Client: The target is a tetrapyrrole methylase domain-containing protein from an unclassified Pseudonocardia.

Target sequence: MTQPVLQTTNTLVGVGVGPGDPELVTAEVADLLATAEVVFVPVTAQAETGRAERTVLYYAEAWRVDPVVVAPPGCGRAPDAAAVQVAAWFAAHPGSTAVFATSGDPSVHPVFGRLAASVRVLLGALDLRFVPGNRAVRGEAS

Starting minibinder: NPKKKKKIISKFFNEVKKNMAKLFKRKKKRLEKEAGNPPYSEEYKKKLELLEEKMANYMAVLEILKQRMEHVLKHQ

In silico complex, binder last:
Amino acid sequence: MTQPVLQTTNTLVGVGVGPGDPELVTAEVADLLATAEVVFVPVTAQAETGRAERTVLYYAEAWRVDPVVVAPPGCGRAPDAAAVQVAAWFAAHPGSTAVFATSGDPSVHPVFGRLAASVRVLLGALDLRFVPGNRAVRGEAS
Amino acid sequence: NPKKKKKIISKFFNEVKKNMAKLFKRKKKRLEKEAGNPPYSEEYKKKLELLEEKMANYMAVLEILKQRMEHVLKHQ
Repeated sequence: MTQPVLQTTNTLVGVGVGPGDPELVTAEVADLLATAEVVFVPVTAQAETGRAERTVLYYAEAWRVDPVVVAPPGCGRAPDAAAVQVAAWFAAHPGSTAVFATSGDPSVHPVFGRLAASVRVLLGALDLRFVPGNRAVRGEAS
Repeated sequence: NPKKKKKIISKFFNEVKKNMAKLFKRKKKRLEKEAGNPPYSEEYKKKLELLEEKMANYMAVLEILKQRMEHVLKHQ
């Protein structure tokens, strides 16, 4: 592994995939899910398929979808097991882009924000991008 | 206390390995379901080989990340 001062940069893209109908994700999100080398989805310790994973599987082959076990909120400053898993992926694929699927707006998602910060600490650097899902669904009923 | 911190880090990494083993098993089970019964296709064999290589790489990298976590705690 090399320091981030080299020409390779790891990129983590938080994408919004819900809540809501899987068919309502944006074209940009759908394309990212369909083409990304890996799509991380948060799961509980039971590792059961959750809502975000169900939406992701509508667009991505199951082989490319990696569940990551997220700790409950309030775990202090220790790295989350999910952050270690994501960092390990980047260590094995330097200079690559990974997608992390969130239900809701990734730019304000506390689990993704904490995960991204932990991954950046473990790797030394990380480019972070945010691609929202379809934000119009909930506001149109009024 | 450095001895206490080292034990905490070791316990944390053992739990990470356990969680990753569960997720690896889940992906293997999905591949087997898709493949049906023997004899297995070349596509299945390639995907299984890649999955096993991915798991081996994660395990090899976990020691590097353990060292990084130890350095981060000292640096901060």

Consultant: Every structure and outcome here is computed, with no lab measurement behind it.

Client: Before I put Arg26Met, Leu31Gln and Val61Leu on the order sheet, do they hurt binding?

Consultant: Yes, predicted binding suffers, so the starting design remains the reference. Binder Arg26 hydrogen-bonds to target Thr49 and the Ala47 backbone and forms a salt bridge with Glu53, which methionine cannot reproduce. Leu31 has no steady contact, while Val61 rests against target Ala88 and Ala91. The variant has no reliable placement, leaving the cause uncertain.

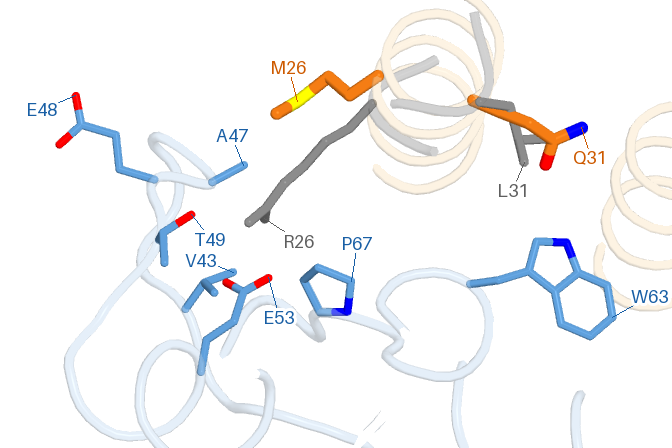
Arg26Met and Leu31Gln, overlaid on the earlier pose near target Thr49, Glu53 and Trp63, with old side chains gray, new ones orange and target residues blue. Here and below, any dashes link polar atoms that lie close in one sampled model; the text follows the consensus of the predictions, so the two can differ.

Client: Do Tyr58Arg, Leu62Phe and Leu65Lys make the binder stickier?

Consultant: No, less sticky in the prediction, with no dependable pose. Binder Tyr58 and Leu65 cover target Ala87, Ala88 and Trp89 between them, and Leu62 grazes Val84. Charged side chains plausibly suit that nonpolar patch poorly.

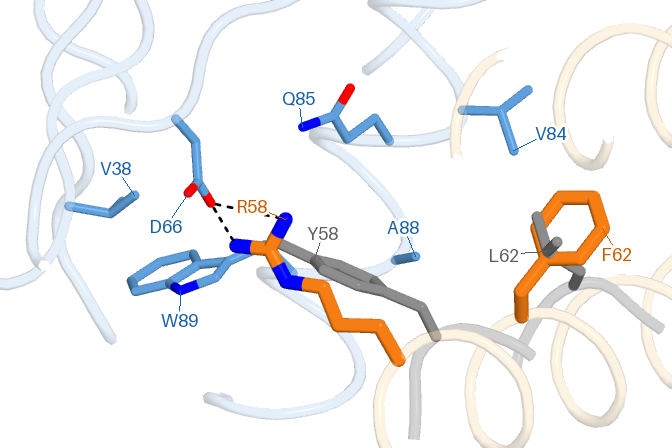
Tyr58Arg and Leu62Phe near target Val84, Ala88 and Trp89.

Client: Would Leu23Asp, Arg30Asn and Val61Ala compromise the hold?

Consultant: Unlikely; the predicted hold tightens greatly, and this becomes the reference. Binder Ala61 meets target Ala88 and Ala92, where valine met Ala88 and Ala91; a smaller group may let the helices sit closer. Asp23 keeps leucine's contact with target Pro67 but approaches the like-charged Asp66, and Asn30 gives up a salt bridge to target Glu53. These contacts don't readily explain so large a gain.

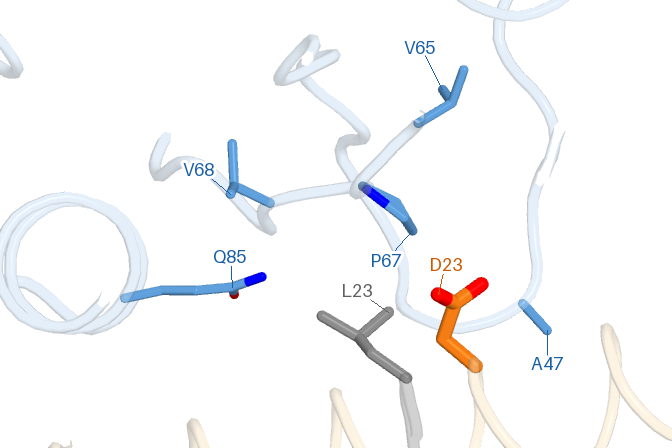
Leu23Asp near target Val65 and Pro67.

Client: Give me a call on Leu51Val, Lys54Asp and Leu65Val: keep, cut or indifferent?

Consultant: Indifferent; predicted binding is flat, and the reference stays. Binder position 51 still touches target Trp63, and Val65 adds target Val84 to Ala87 and Ala88. Position 54 trades bonds to target Asp66 and the Trp63 backbone for a hydrogen bond to His93.

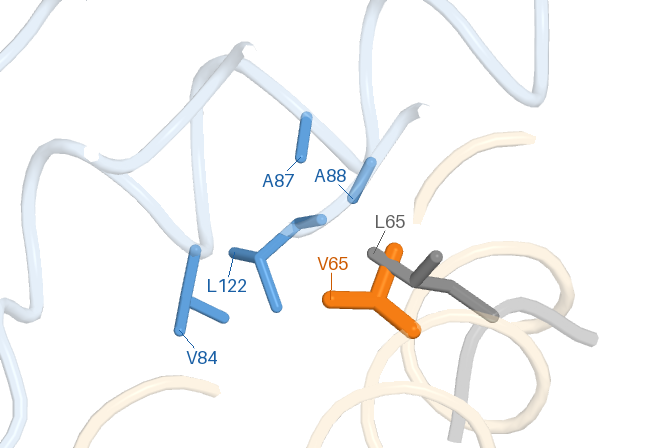
Leu65Val near target Val84, Ala87 and Ala88.

Client: Before I order Lys47Arg and Leu51Asn, do they hurt?

Consultant: Yes, predicted binding suffers badly, and the pose becomes uncertain. Binder Lys47 has no steady partner, but Leu51 lies against target Trp63. Since valine was tolerated there, I suspect polar asparagine is a poor partner for the ring.

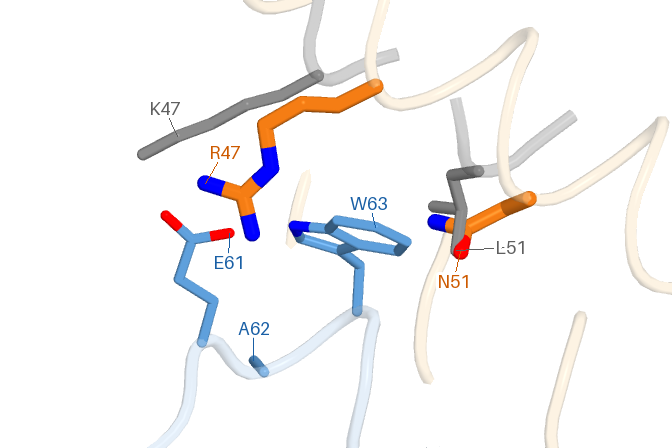
Lys47Arg and Leu51Asn near target Glu61 and Trp63.

Client: Do Phe12Gln and Asn57Ala make it stickier?

Consultant: Yes, stickier as modelled, giving a new reference. Binder Phe12 leaned on target Pro79 and Asp80, whereas glutamine only brushes Asp80 and Ala81. Position 57 skims target Ala92 either way, but binder Ala61 gains target Ala91, perhaps because less bulk nearby helps the helix settle.

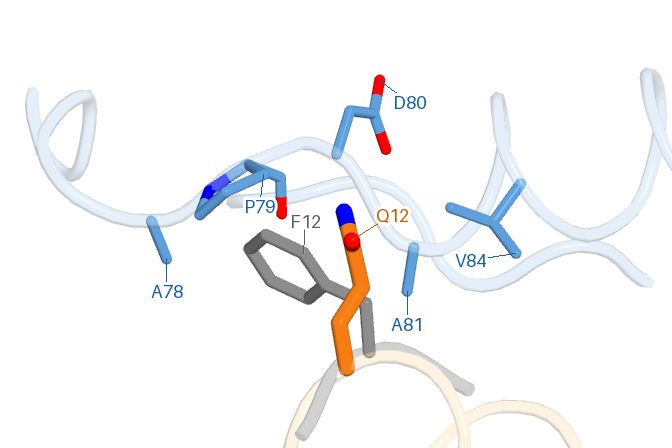
Phe12Gln near target Pro79, Asp80 and Ala81.

Client: Would Asn19Val and Ala57Ile compromise the hold?

Consultant: Yes, the modelled hold weakens sharply. Binder position 19 still touches target Val69, and 57 still skims Ala92, so the contacts don't explain it. Both new residues are beta-branched, which helices accommodate less readily.

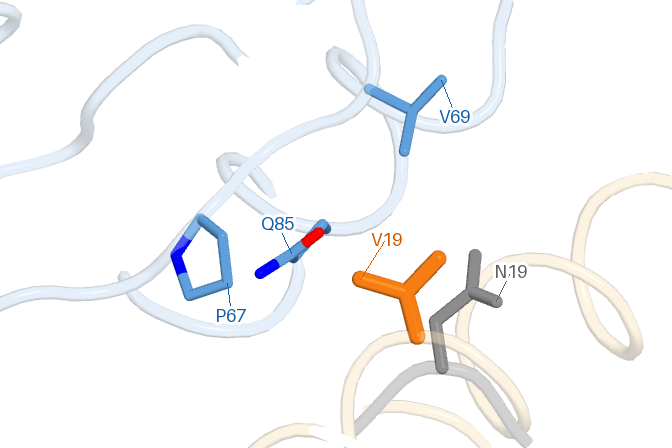
Asn19Val near target Pro67 and Val69.

Client: Your call on Lys27Arg and Ala57Tyr?

Consultant: Cut; predicted binding falls steeply, with no credible placement. Binder Lys27 lies against target Trp63, hydrogen-bonds to the Val65 backbone and pairs with Asp66. Arginine keeps the charge but may miss that geometry, or tyrosine may crowd target Ala92.

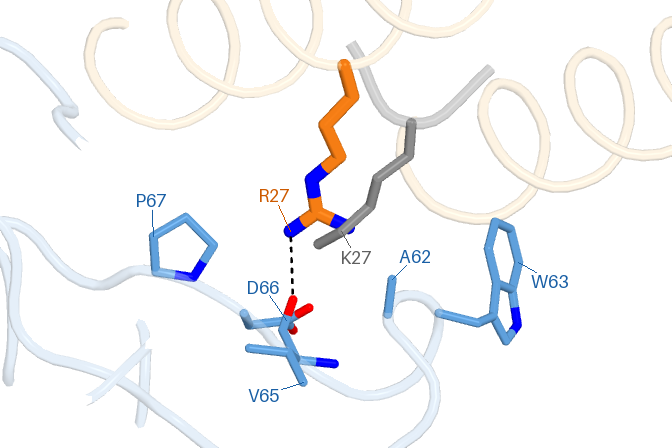
Lys27Arg near target Trp63, Val65 and Asp66.

Client: Before I order Phe13Tyr, Lys54Ser and Tyr58Phe, do they hurt?

Consultant: No, they are predicted to be essentially neutral, so the reference stands. Binder position 13 keeps target Val84. Ser54 drops the bonds to target Trp63 and Asp66 and just reaches His93. Phe58 also loses a bond to Asp66 but retains Gln85, Ala88 and Trp89.

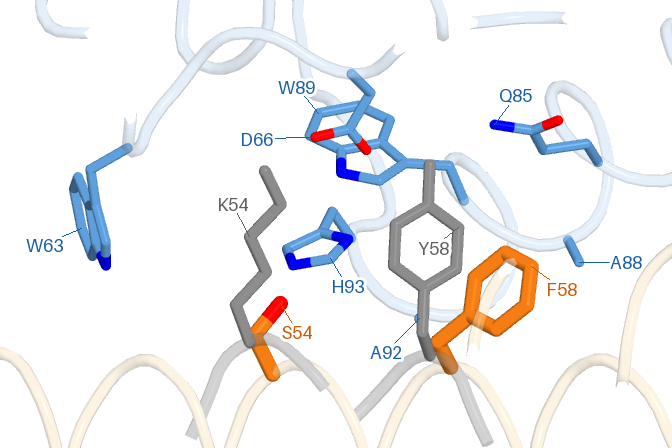
Tyr58Phe and Lys54Ser near target Asp66, Trp89 and His93.

Client: Do Val16Glu, Asn19Gln and Asp23Ser make it stickier?

Consultant: No, far less sticky by prediction, and no clear pose emerges. Binder Val16 nestles among target Ala81, Val84 and Gln85, where burying a charge could be costly. Positions 19 and 23, against target Val69 and Pro67, may share the blame.

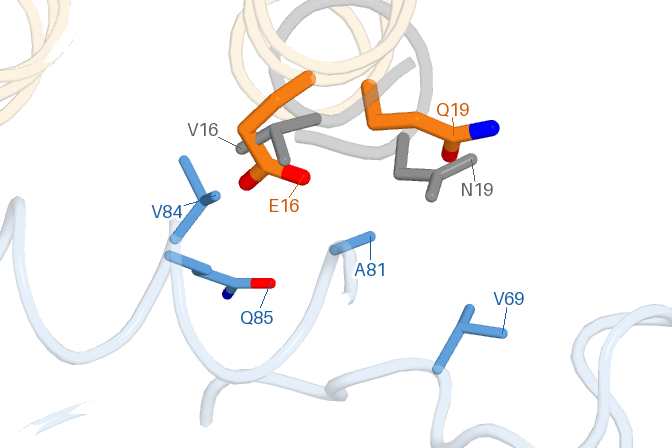
Val16Glu and Asn19Gln near target Val69, Ala81 and Val84.

Client: Would Phe13Tyr alone compromise the hold?

Consultant: Unlikely; the predicted hold stays about the same, and the reference keeps phenylalanine. Either ring rests on target Val84, and the hydroxyl finds no partner on the target.

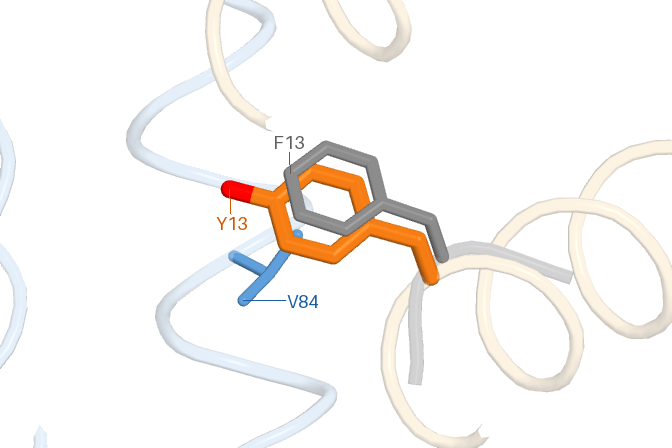
Phe13Tyr beside target Val84.

Client: And Tyr58Phe alone: keep, cut or indifferent?

Consultant: Keep; predicted binding improves, making this the reference. The ring stays against target Gln85, Ala88 and Trp89, although binder positions 58 and 54 both lose their bonds to target Asp66. The site apparently values the nonpolar ring over the hydroxyl. The contacts don't show why the earlier combination containing this edit was flat.

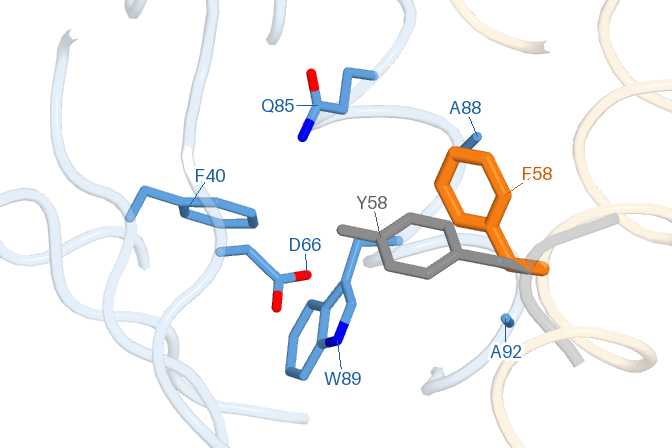
Tyr58Phe near target Asp66, Ala88 and Trp89.

Client: Before I order Gln12Leu, Leu50Ile and Lys54Ser, do they hurt?

Consultant: No, they are predicted to help, and the reference takes all three. Binder Leu12 exchanges a hydrogen bond to target Asp80 for contact across Asp80, Ala81 and Val84. Ser54 leaves target Trp63 and hydrogen-bonds to His93. Ile50 stays on Trp63, now joined by binder Leu31 and Lys47. Broader nonpolar coverage may explain the gain, though no edit is isolated.

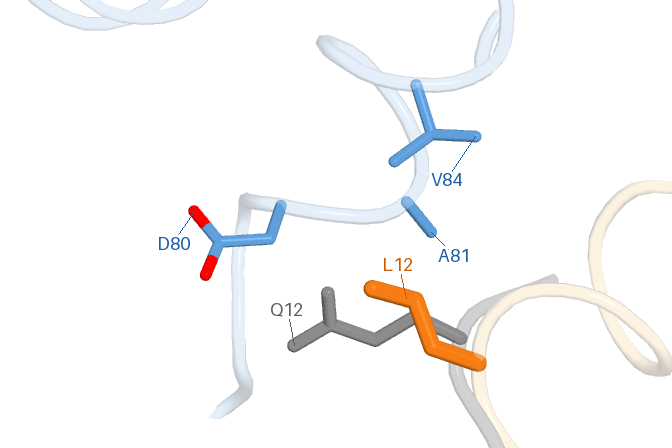
Gln12Leu near target Asp80, Ala81 and Val84.

Client: Do Arg26Met, Leu31Arg and Leu65Phe make it stickier?

Consultant: No, much less sticky as computed, with no trustworthy pose. Binder Arg26 now only grazes the target. Likelier causes are a charge replacing Leu31 against target Trp63, or a bulky ring at 65 beside target Ala87 and Ala88.

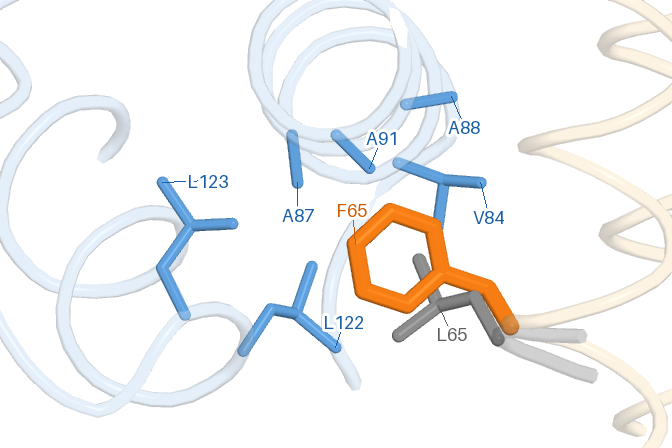
Leu65Phe near target Ala87, Ala88 and Leu122.

Client: Would Phe13Ile, Ala57Asp and Ala61Arg compromise the hold?

Consultant: Yes, severely, in the prediction. Binder Ile13 largely loses target Val84, Asp57 leaves Ala92 and brushes His93, and Arg61 keeps Ala92 but loses Ala91. The target's alanine surface probably disfavors larger, charged neighbors.

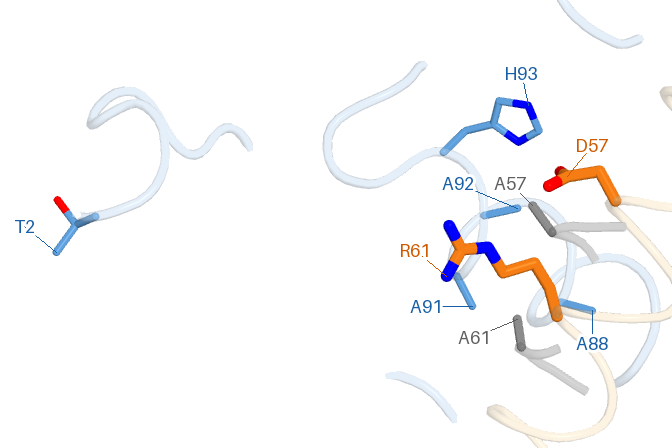
Ala61Arg and Ala57Asp near target Ala91, Ala92 and His93.

Client: Your call on Ala60Ile, Leu62Ile and Leu65Tyr?

Consultant: Cut; predicted binding worsens greatly. Binder Ile62 adds target Val84, and Tyr65 turns light contact into fuller contact with Ala87, Ala88, Ala91 and Leu122. Yet position 60 leaves target Met1, and binder Phe58 and Leu31 lose target Trp89 and Trp63 respectively. Extra bulk may shift the binder off those rings.

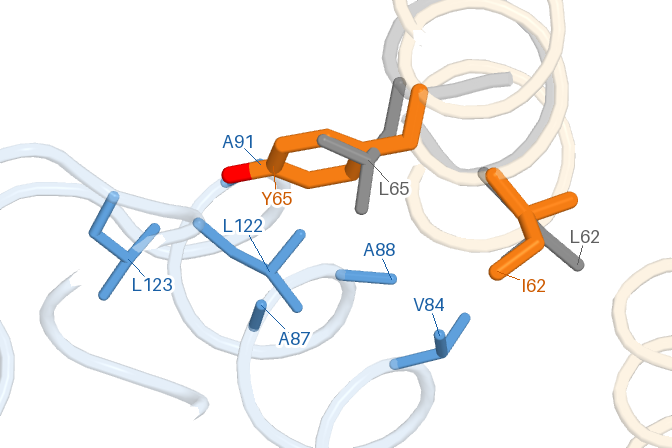
Leu65Tyr and Leu62Ile near target Val84, Ala88 and Leu122.

Client: Before I order Tyr44Thr, does it hurt?

Consultant: No, it is essentially neutral as modelled, and the reference is unchanged. Neither side chain at binder position 44 steadily touches the target.

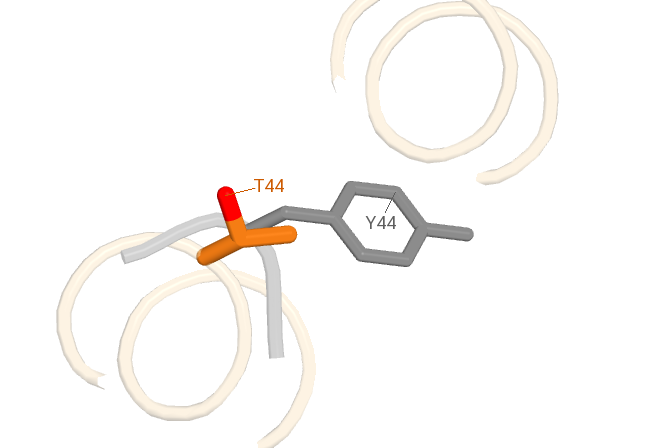
Tyr44Thr, with no target residue close enough to draw.

Client: Do Ala57Val, Phe58His and Ala60Gln make it stickier?

Consultant: No, predicted stickiness drops steeply. Binder Val57 keeps target Ala92, and Gln60 leaves Met1. His58 keeps target Trp89 but exchanges Gln85 and Ala88 for Ala92 and His93, while binder Lys27 and Leu31 stop leaning on target Trp63. The more polar ring may seat the helix less well.

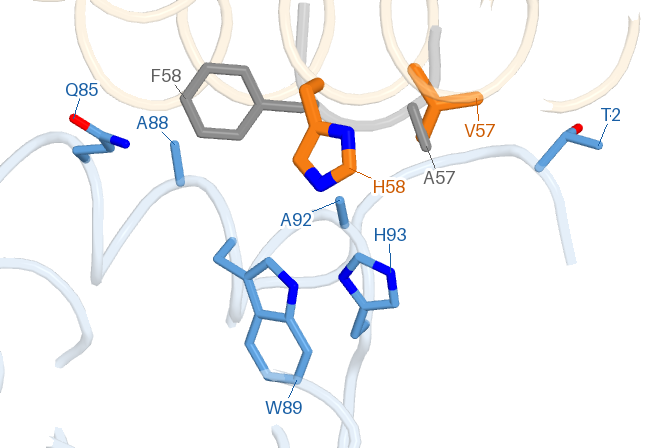
Phe58His and Ala57Val near target Ala88, Trp89 and Ala92.

Client: Would Phe13Val, Lys27Trp and Ile50Met compromise the hold?

Consultant: Yes, the predicted hold is far weaker, and the placement unreliable. Tryptophan cannot replace binder Lys27's salt bridge to target Asp66 and is unlikely to match its bonds to the Trp63 and Val65 backbone. Val13 also offers less to target Val84, and Met50 alters a contact with Trp63.

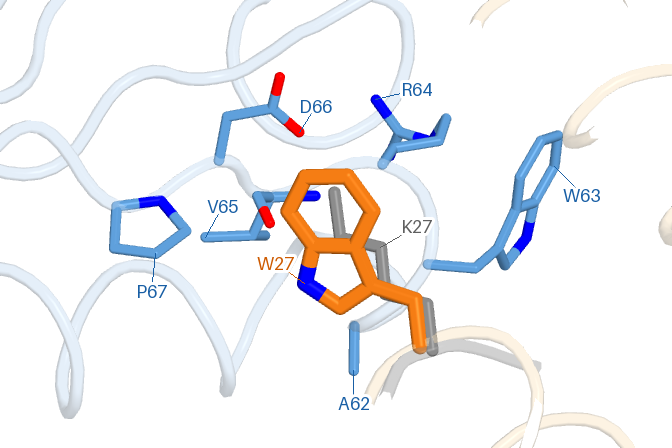
Lys27Trp, overlaid on the earlier pose near target Trp63, Val65 and Asp66.

Client: Which design comes out best?

Consultant: The one carrying Phe12Leu, Leu23Asp, Arg30Asn, Leu50Ile, Lys54Ser, Asn57Ala, Tyr58Phe and Val61Ala. It is predicted to bind far better than the start, with a confidently modelled interface.

Final sequence: NPKKKKKIISKLFNEVKKNMAKDFKRKKKNLEKEAGNPPYSEEYKKKLEILEESMAAFMAALEILKQRMEHVLKHQ

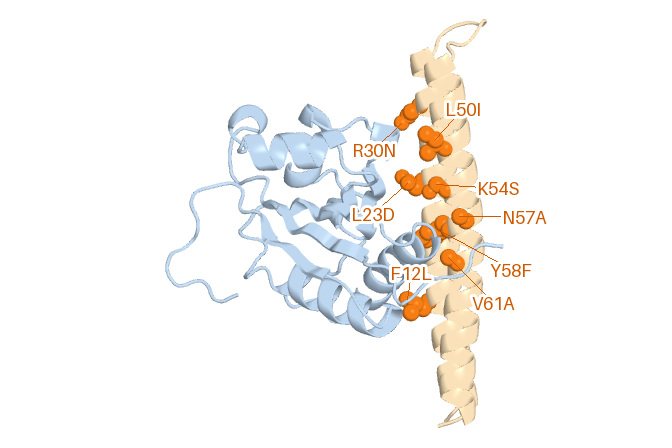
The final complex, with the target pale blue, the binder pale orange and side chains that differ from the start as orange spheres.

Client: What does this target want from a binder?

Consultant: The predictions favor nonpolar coverage of the target helix from Asp80 to Ala92. That means binder Leu12, an aromatic ring at 13 and Val16 around target Val84, Phe58 against Ala88 and Trp89, and small alanines at 57 and 61 facing Ala92. They also favor aliphatic side chains at binder 31, 50 and 51 near target Trp63, with Lys27 bonding to the neighboring backbone and Asp66. Binder 54 tolerates several polar residues.

They disfavor bulk at binder 57 and 61, rings at 65, replacing Lys27, and charges at 16, 31, 58 or 65. Those warnings all come from combined edits, so they are inferences; Tyr58Phe is the only gain shown by a single edit.